Researcher: The target is a cupin domain-containing protein from Halomicrobium, or possibly one domain of it: MSEPLVRSASEIEYETVDAAEGLEKGVLLNEDHGAPNVAIRRFTLAAGGEVPRHTNEIEHEQHVLAGEYTVGIEGEEYEVEAGDSIHVPAGATHWYENDGDERAAFLCAVPTGDDSIELVDDE

The starting nanobody, numbered sequentially along its chain, is: EVQLVESGGGVVQPGGSLRLSCVASRIRFGNYWMAWYRQTPGNQRDWLATIISRDTGKYADSVKGRFTVSRDNAKNTVYLQMNSLRPEDTALYYCRDEWDSYWGQGTLVTVSS

Here is the predicted structure of the unmutated complex.
Amino acid sequence: MSEPLVRSASEIEYETVDAAEGLEKGVLLNEDHGAPNVAIRRFTLAAGGEVPRHTNEIEHEQHVLAGEYTVGIEGEEYEVEAGDSIHVPAGATHWYENDGDERAAFLCAVPTGDDSIELVDDE
Amino acid sequence: EVQLVESGGGVVQPGGSLRLSCVASRIRFGNYWMAWYRQTPGNQRDWLATIISRDTGKYADSVKGRFTVSRDNAKNTVYLQMNSLRPEDTALYYCRDEWDSYWGQGTLVTVSS
Repeated sequence: MSEPLVRSASEIEYETVDAAEGLEKGVLLNEDHGAPNVAIRRFTLAAGGEVPRHTNEIEHEQHVLAGEYTVGIEGEEYEVEAGDSIHVPAGATHWYENDGDERAAFLCAVPTGDDSIELVDDE
Repeated sequence: EVQLVESGGGVVQPGGSLRLSCVASRIRFGNYWMAWYRQTPGNQRDWLATIISRDTGKYADSVKGRFTVSRDNAKNTVYLQMNSLRPEDTALYYCRDEWDSYWGQGTLVTVSS
């Protein structure tokens, strides 16, 4: 059983995600912090910022902390705002765009890709 | 913990090509954004390219058309194919996991006669 941990907000280092426009990322909790099965990240998306269309092989569960923006998922667009929750299915093409004049922020929780995922052998 | 190990650096003549590799441990799926950066002494690391999907990359203007990023998820490996190399491409090249902010140790590329 891993040790309990509380990380203060001031411990989080935010870094620019250079393949996107106006996106910064902070790693809140992951395996380095004793969380072997789930990673949580906080993103900020500047006014006018955007994240290009991309896919992930795992699902993302997101919660909007501040501001508003557009999320595209598999050809549909959703306007989201603080308090909203978003399920991005595994394999879905998605993108984000903040056409507003204020910074937005959201949490993203994902399963980690470690060896502990149980696959049923056909053997 | 995640470890990123770059390889494939070396000495090459101007106009030549190199392919860099980055092997990531403990990353089971290839859905993480993986990026390449480079650094010359006394300067900060410069972003070059990020693979953002299985076969889609984003590139800095300085390397568009010359560098190509790709990945082999079965080998948990990301590649940087560098063509038409110039002396100003001489640098220490780093692989990075963009989502969890891990860096590799770097591999040196020297472009000279």

Modeller: All structures and outcomes here are computed from predicted models of the interface, not measured.

Researcher: What does N31K do in the binder's CDR1?

Modeller: The predicted effect is negative. Asn31 rests against target Glu57 and Ile58, while the lysine mutant has no reliable placement. A positive charge might seem to suit Glu57, so the contacts leave this unexplained.

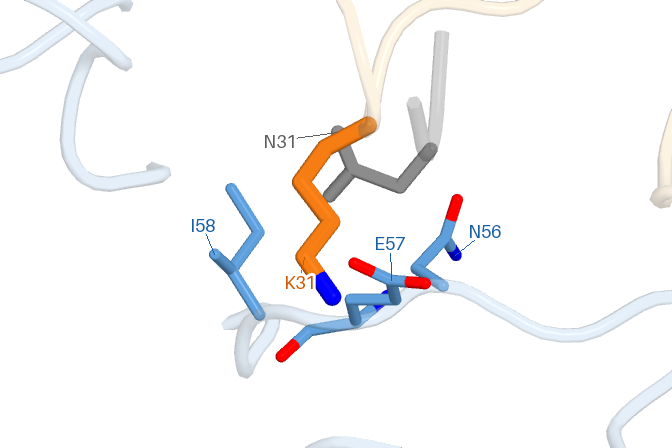
N31K overlaid on the earlier pose near Asn56, Glu57 and Ile58, with the old side chain gray, the new one orange and target residues blue. Here and below, any dashes link polar atoms that lie close in one sampled model; the description keeps to bonds found in a majority of the models.

Researcher: And Y32S, next door?

Modeller: Its predicted effect is strongly positive, making this the incumbent. Tyr32 only grazes target Arg41, and serine makes no lasting contact. Elsewhere, binder Asn73 gains a hydrogen bond to target Glu57, and binder Glu98 settles against target Val17, escaping the like charge of Asp18. Removing the ring may let the binder seat better.

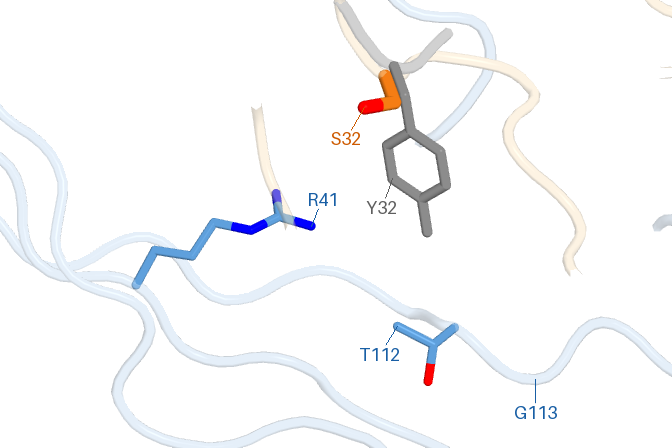
Y32S with target Arg41, Thr112 and Gly113.

Researcher: What about W33T, also in CDR1?

Modeller: The predicted effect is large and negative. Trp33 covers target Val17, Ala19, Val51, Pro52 and His54, a mostly nonpolar patch. Threonine is probably too small to span it, and no dependable complex emerges.

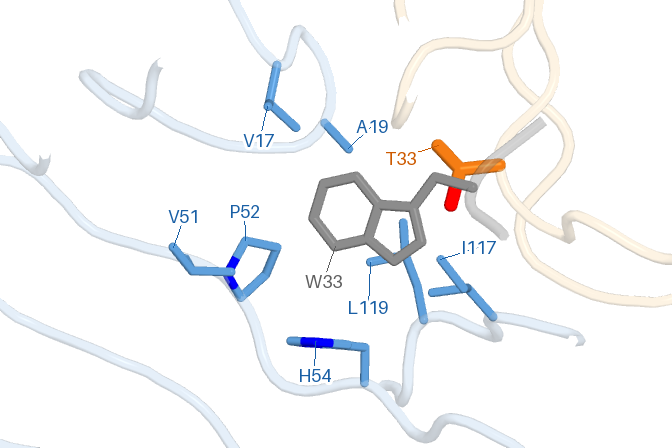
W33T with target Val17, Ala19, Val51, Pro52 and His54.

Researcher: How does S53D fare in CDR2?

Modeller: It has a negative predicted effect. Ser53 hydrogen-bonds to the backbone of target Thr55, whereas aspartate here merely brushes Arg53, His54 and Thr55. Binder Glu98 also loses its contact with target Val17. In this setting, the charge may be poorly compensated.

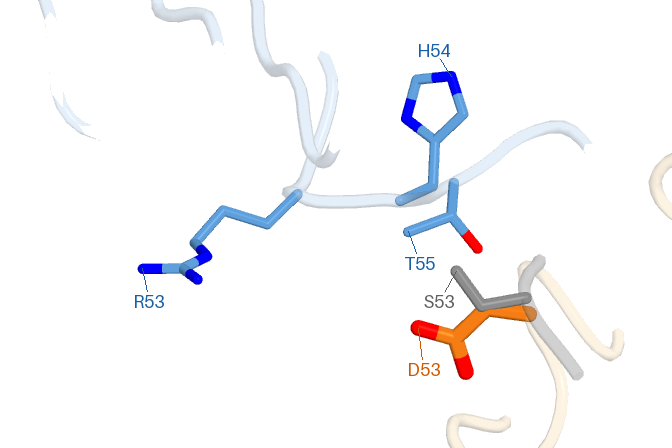
S53D with target Arg53, His54 and Thr55.

Researcher: What happens with W33F+R96I?

Modeller: The predicted effect is strongly negative, with no settled binding position. The binder's ring over the Val17 patch shrinks, and CDR3 gives up Arg96, which forms a salt bridge with target Glu15 but lies near the like-charged Lys25. Either change could be responsible.

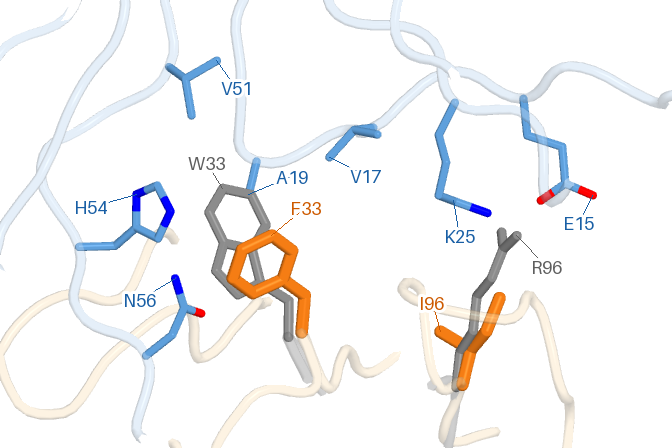
W33F+R96I overlaid on the earlier pose, with target Glu15, Val17, Lys25 and His54.

Researcher: And I52L+D100T?

Modeller: This pair has a large negative predicted effect. In CDR2, Ile52 lies against target Pro52 and His54. In CDR3, Asp100 hydrogen-bonds to target Asn30 and forms a salt bridge with Arg41. The mutant's placement is uncertain. Losing the charge is a plausible cause, though the changes aren't separated.

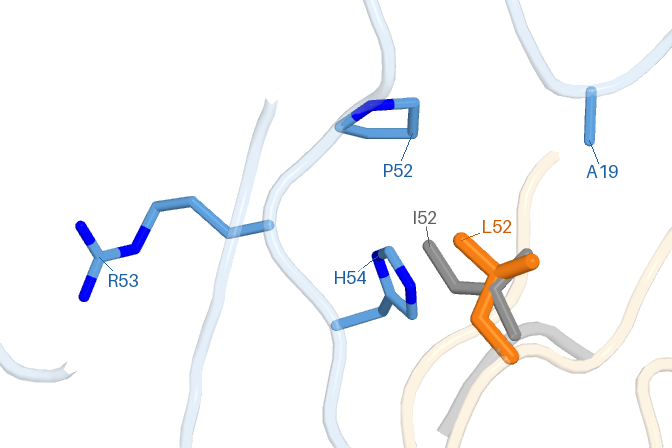
I52L overlaid on the earlier pose, with target Ala19, Pro52, Arg53 and His54.

Researcher: What does W33F do alone?

Modeller: The predicted effect is strongly negative, again without a trustworthy pose, so this change could account for the result with R96I. Being aromatic seems insufficient. The patch from target Val17 to His54 probably needs tryptophan's broader double ring.

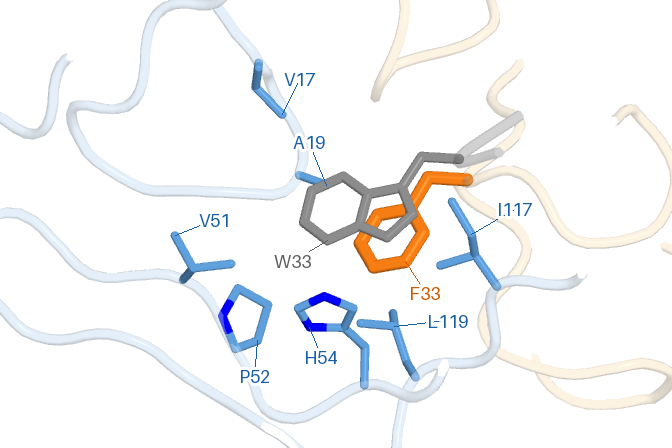
W33F with target Val17, Ala19, Val51, Pro52 and His54.

Researcher: How about I52L+D100Q?

Modeller: Strongly negative is the predicted effect, and the binder's position is unresolved. Leucine keeps a nonpolar group for target Pro52 and His54. Glutamine can hydrogen-bond but cannot replace Asp100's salt bridge to target Arg41. The pairing still prevents assigning blame.

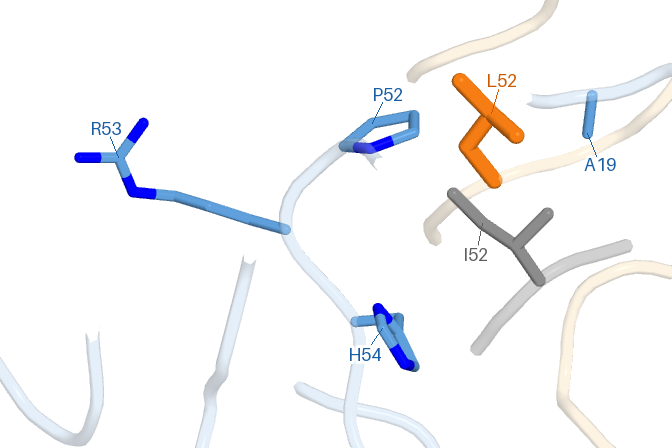
I52L with target Ala19, Pro52, Arg53 and His54.

Researcher: What comes of R54L+S101K?

Modeller: A large negative predicted effect, with no reliable docking. CDR2 gives up Arg54's salt bridge to target Glu57. In CDR3, Ser101 hydrogen-bonds to target Lys25, and a lysine there could repel that partner. Either or both may matter.

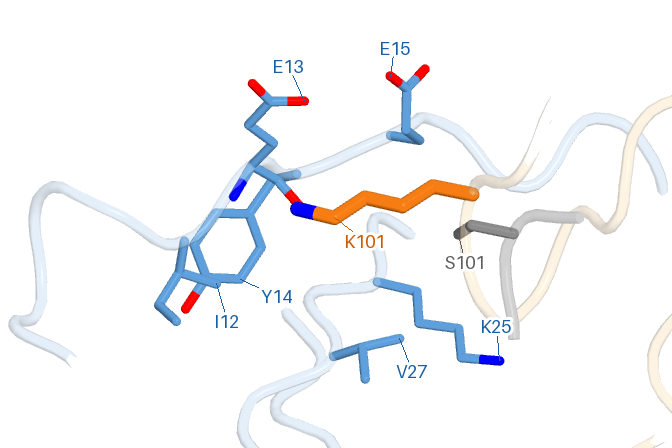
S101K with target Glu13, Glu15, Lys25 and Val27.

Researcher: And D100V by itself?

Modeller: The predicted effect is strongly negative, and the model cannot place the binder firmly. Valine offers neither a hydrogen bond to target Asn30 nor a charge for Arg41. With the threonine and glutamine mutants, this suggests that Asp100 is an anchor.

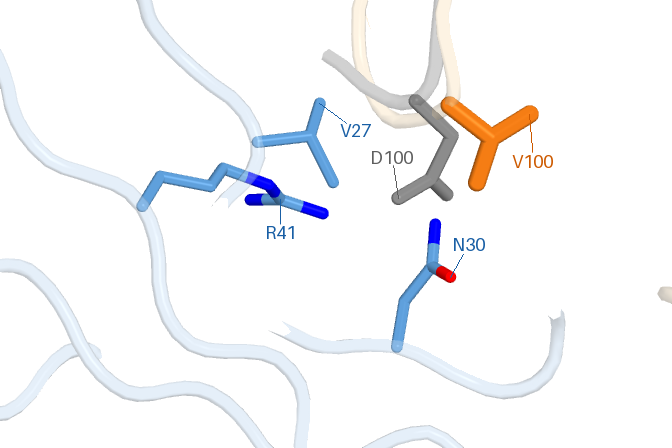
D100V overlaid on the earlier pose, with target Val27, Asn30 and Arg41.

Researcher: What about K58V in CDR2?

Modeller: The predicted effect is positive, so it joins Y32S in the incumbent. Lys58 lies against target Ala19 and Pro52 with no charge partner, and valine keeps only Ala19. Binder Trp33 loses target Pro52, while binder Arg28 gains target Gly113. A compact, uncharged group may suit this nonpolar spot better.

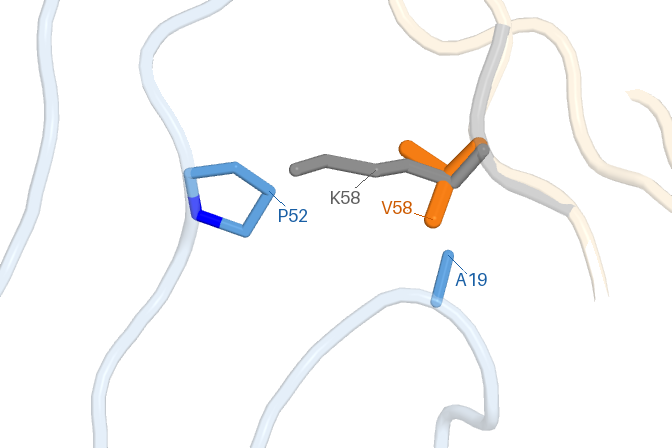
K58V with target Ala19 and Pro52.

Researcher: How does S53P fare?

Modeller: Its predicted effect is large and negative, leaving no credible pose. Proline lacks the hydrogen-bonding groups with which Ser53 can engage target Thr55's backbone, and its ring may also distort CDR2.

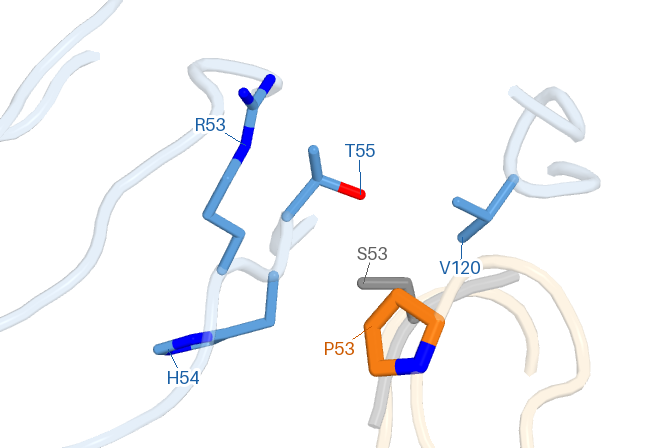
S53P with target Arg53, His54 and Thr55.

Researcher: And I52L+S53D?

Modeller: Together their predicted effect is positive, and both enter the incumbent. Leu52 retains the contacts with target Pro52 and His54. Asp53 hydrogen-bonds to Thr55's backbone, as serine does, and now to its side chain too. Since S53D alone is unfavorable in the earlier background, Leu52 or the intervening K58V may help position it.

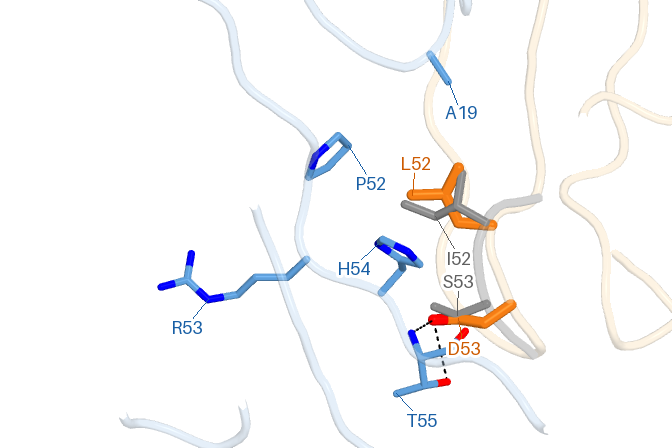
I52L+S53D with target Pro52, Arg53, His54 and Thr55.

Researcher: What does T50G+D100E do?

Modeller: The predicted effect is strongly negative, without a dependable complex. Glycine removes the CDR2 side chain that touches target Ala19 and may loosen the backbone. Glutamate keeps Asp100's charge, but its extra length may fit target Asn30 and Arg41 poorly. Neither change is isolated.

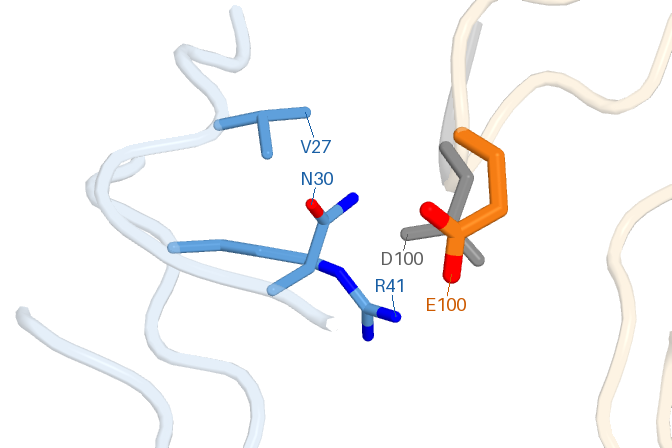
D100E overlaid on the earlier pose, with target Val27, Asn30 and Arg41.

Researcher: What about R28Y+D53Y?

Modeller: This mutant has a large negative predicted effect. In CDR1, Arg28 rests on target Thr112 and hydrogen-bonds to its backbone, while Tyr28 bonds to Glu57 instead. Binder Tyr53 leans on target Thr55 without aspartate's hydrogen bonds. The new contacts apparently cannot repay those lost, though each change's share is unclear.

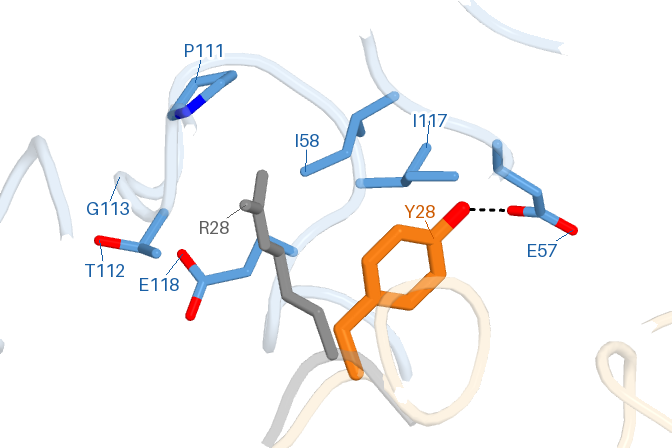
R28Y with target Glu57, Ile58, Thr112 and Gly113.

Researcher: And W99Q in CDR3?

Modeller: The predicted effect is strongly negative. Trp99 nestles against target Val17, Lys25, Arg41 and Phe43, with a backbone hydrogen bond to Arg41. Glutamine makes only a backbone bond to Lys25. Binder Glu98 also leaves target Val17, and easing the like-charge approaches of binder Arg96 and Glu98 does not compensate. A broad ring probably suits the nonpolar surface formed by Val17, Phe43 and the lysine and arginine stems.

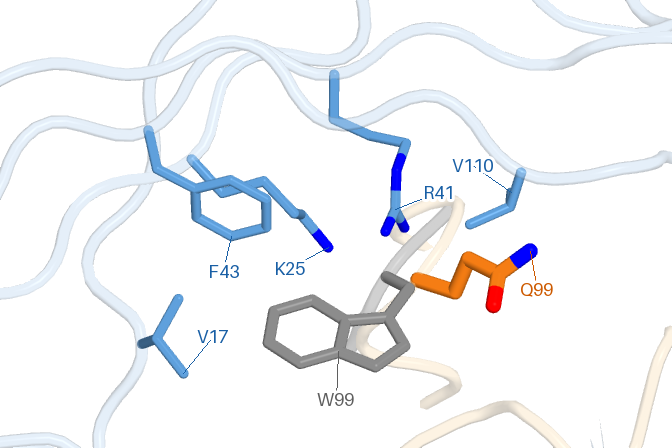
W99Q with target Val17, Lys25, Arg41 and Phe43.

Researcher: How does N31I+R96K fare?

Modeller: The predicted effect is positive, and the pair is carried forward. Ile31 keeps the contact with target Ile58 and adds a backbone hydrogen bond to Asn56. Lys96 preserves the salt bridge to target Glu15 without arginine's close approach to Lys25. Binder Asn73 loses its bond to target Glu57. A better nonpolar match, less repulsion or both could explain the gain.

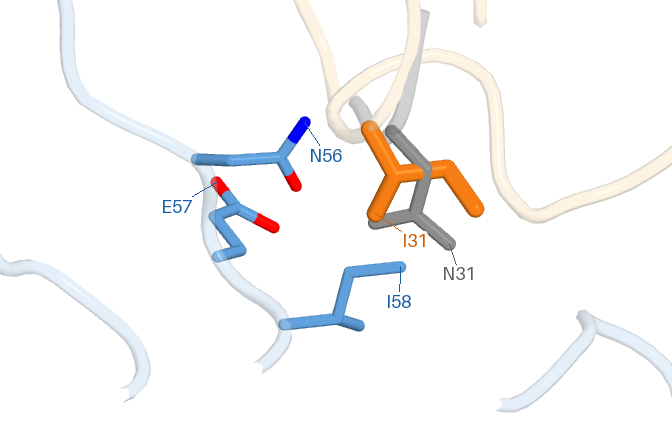
N31I with target Asn56, Glu57 and Ile58.

Researcher: Which design is best overall?

Modeller: The incumbent carrying N31I+Y32S+I52L+S53D+K58V+R96K. Its predicted effect relative to the start is strongly positive, and its interface is modelled with confidence. Its sequence is: EVQLVESGGGVVQPGGSLRLSCVASRIRFGISWMAWYRQTPGNQRDWLATILDRDTGVYADSVKGRFTVSRDNAKNTVYLQMNSLRPEDTALYYCKDEWDSYWGQGTLVTVSS

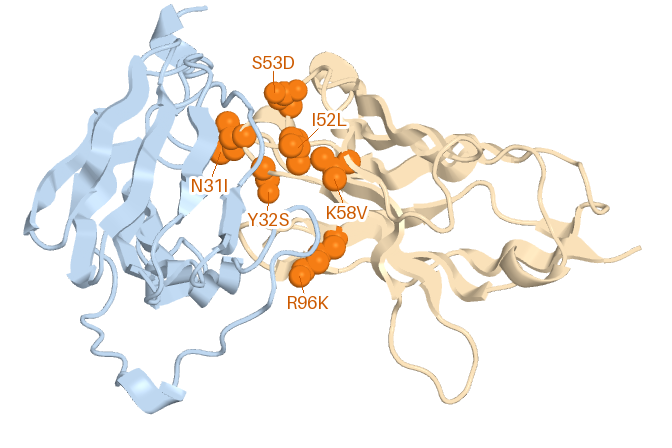
The whole final complex, with the target pale blue, the binder pale orange and side chains that differ from the start as orange spheres.

Researcher: So what does this target want from a binder?

Modeller: The predictions favor tryptophans at binder positions 33 and 99, the first over target Val17, Ala19, Val51 and His54, the second against Val17, Lys25, Arg41 and Phe43. They also favor keeping binder Asp100 for target Arg41 and Asn30. Replacing any of these alone has a large negative predicted effect.

Around these anchors, the favored design pairs binder Lys96 with target Glu15 and binder Arg54 with target Glu57, though neither bridge is examined in isolation. Binder Ile31, Leu52 and Val58 offer modest aliphatic groups to target Ile58, Pro52 and Ala19, respectively. Binder position 32 does better with a small serine than with tyrosine. Position 53 suits a short hydrogen-bonding side chain for target Thr55, with aspartate favored only alongside Leu52 and Val58.

On the binder, the predictions argue against shrinking either tryptophan, removing the charge at 100, and placing lysine at 31 or proline at 53.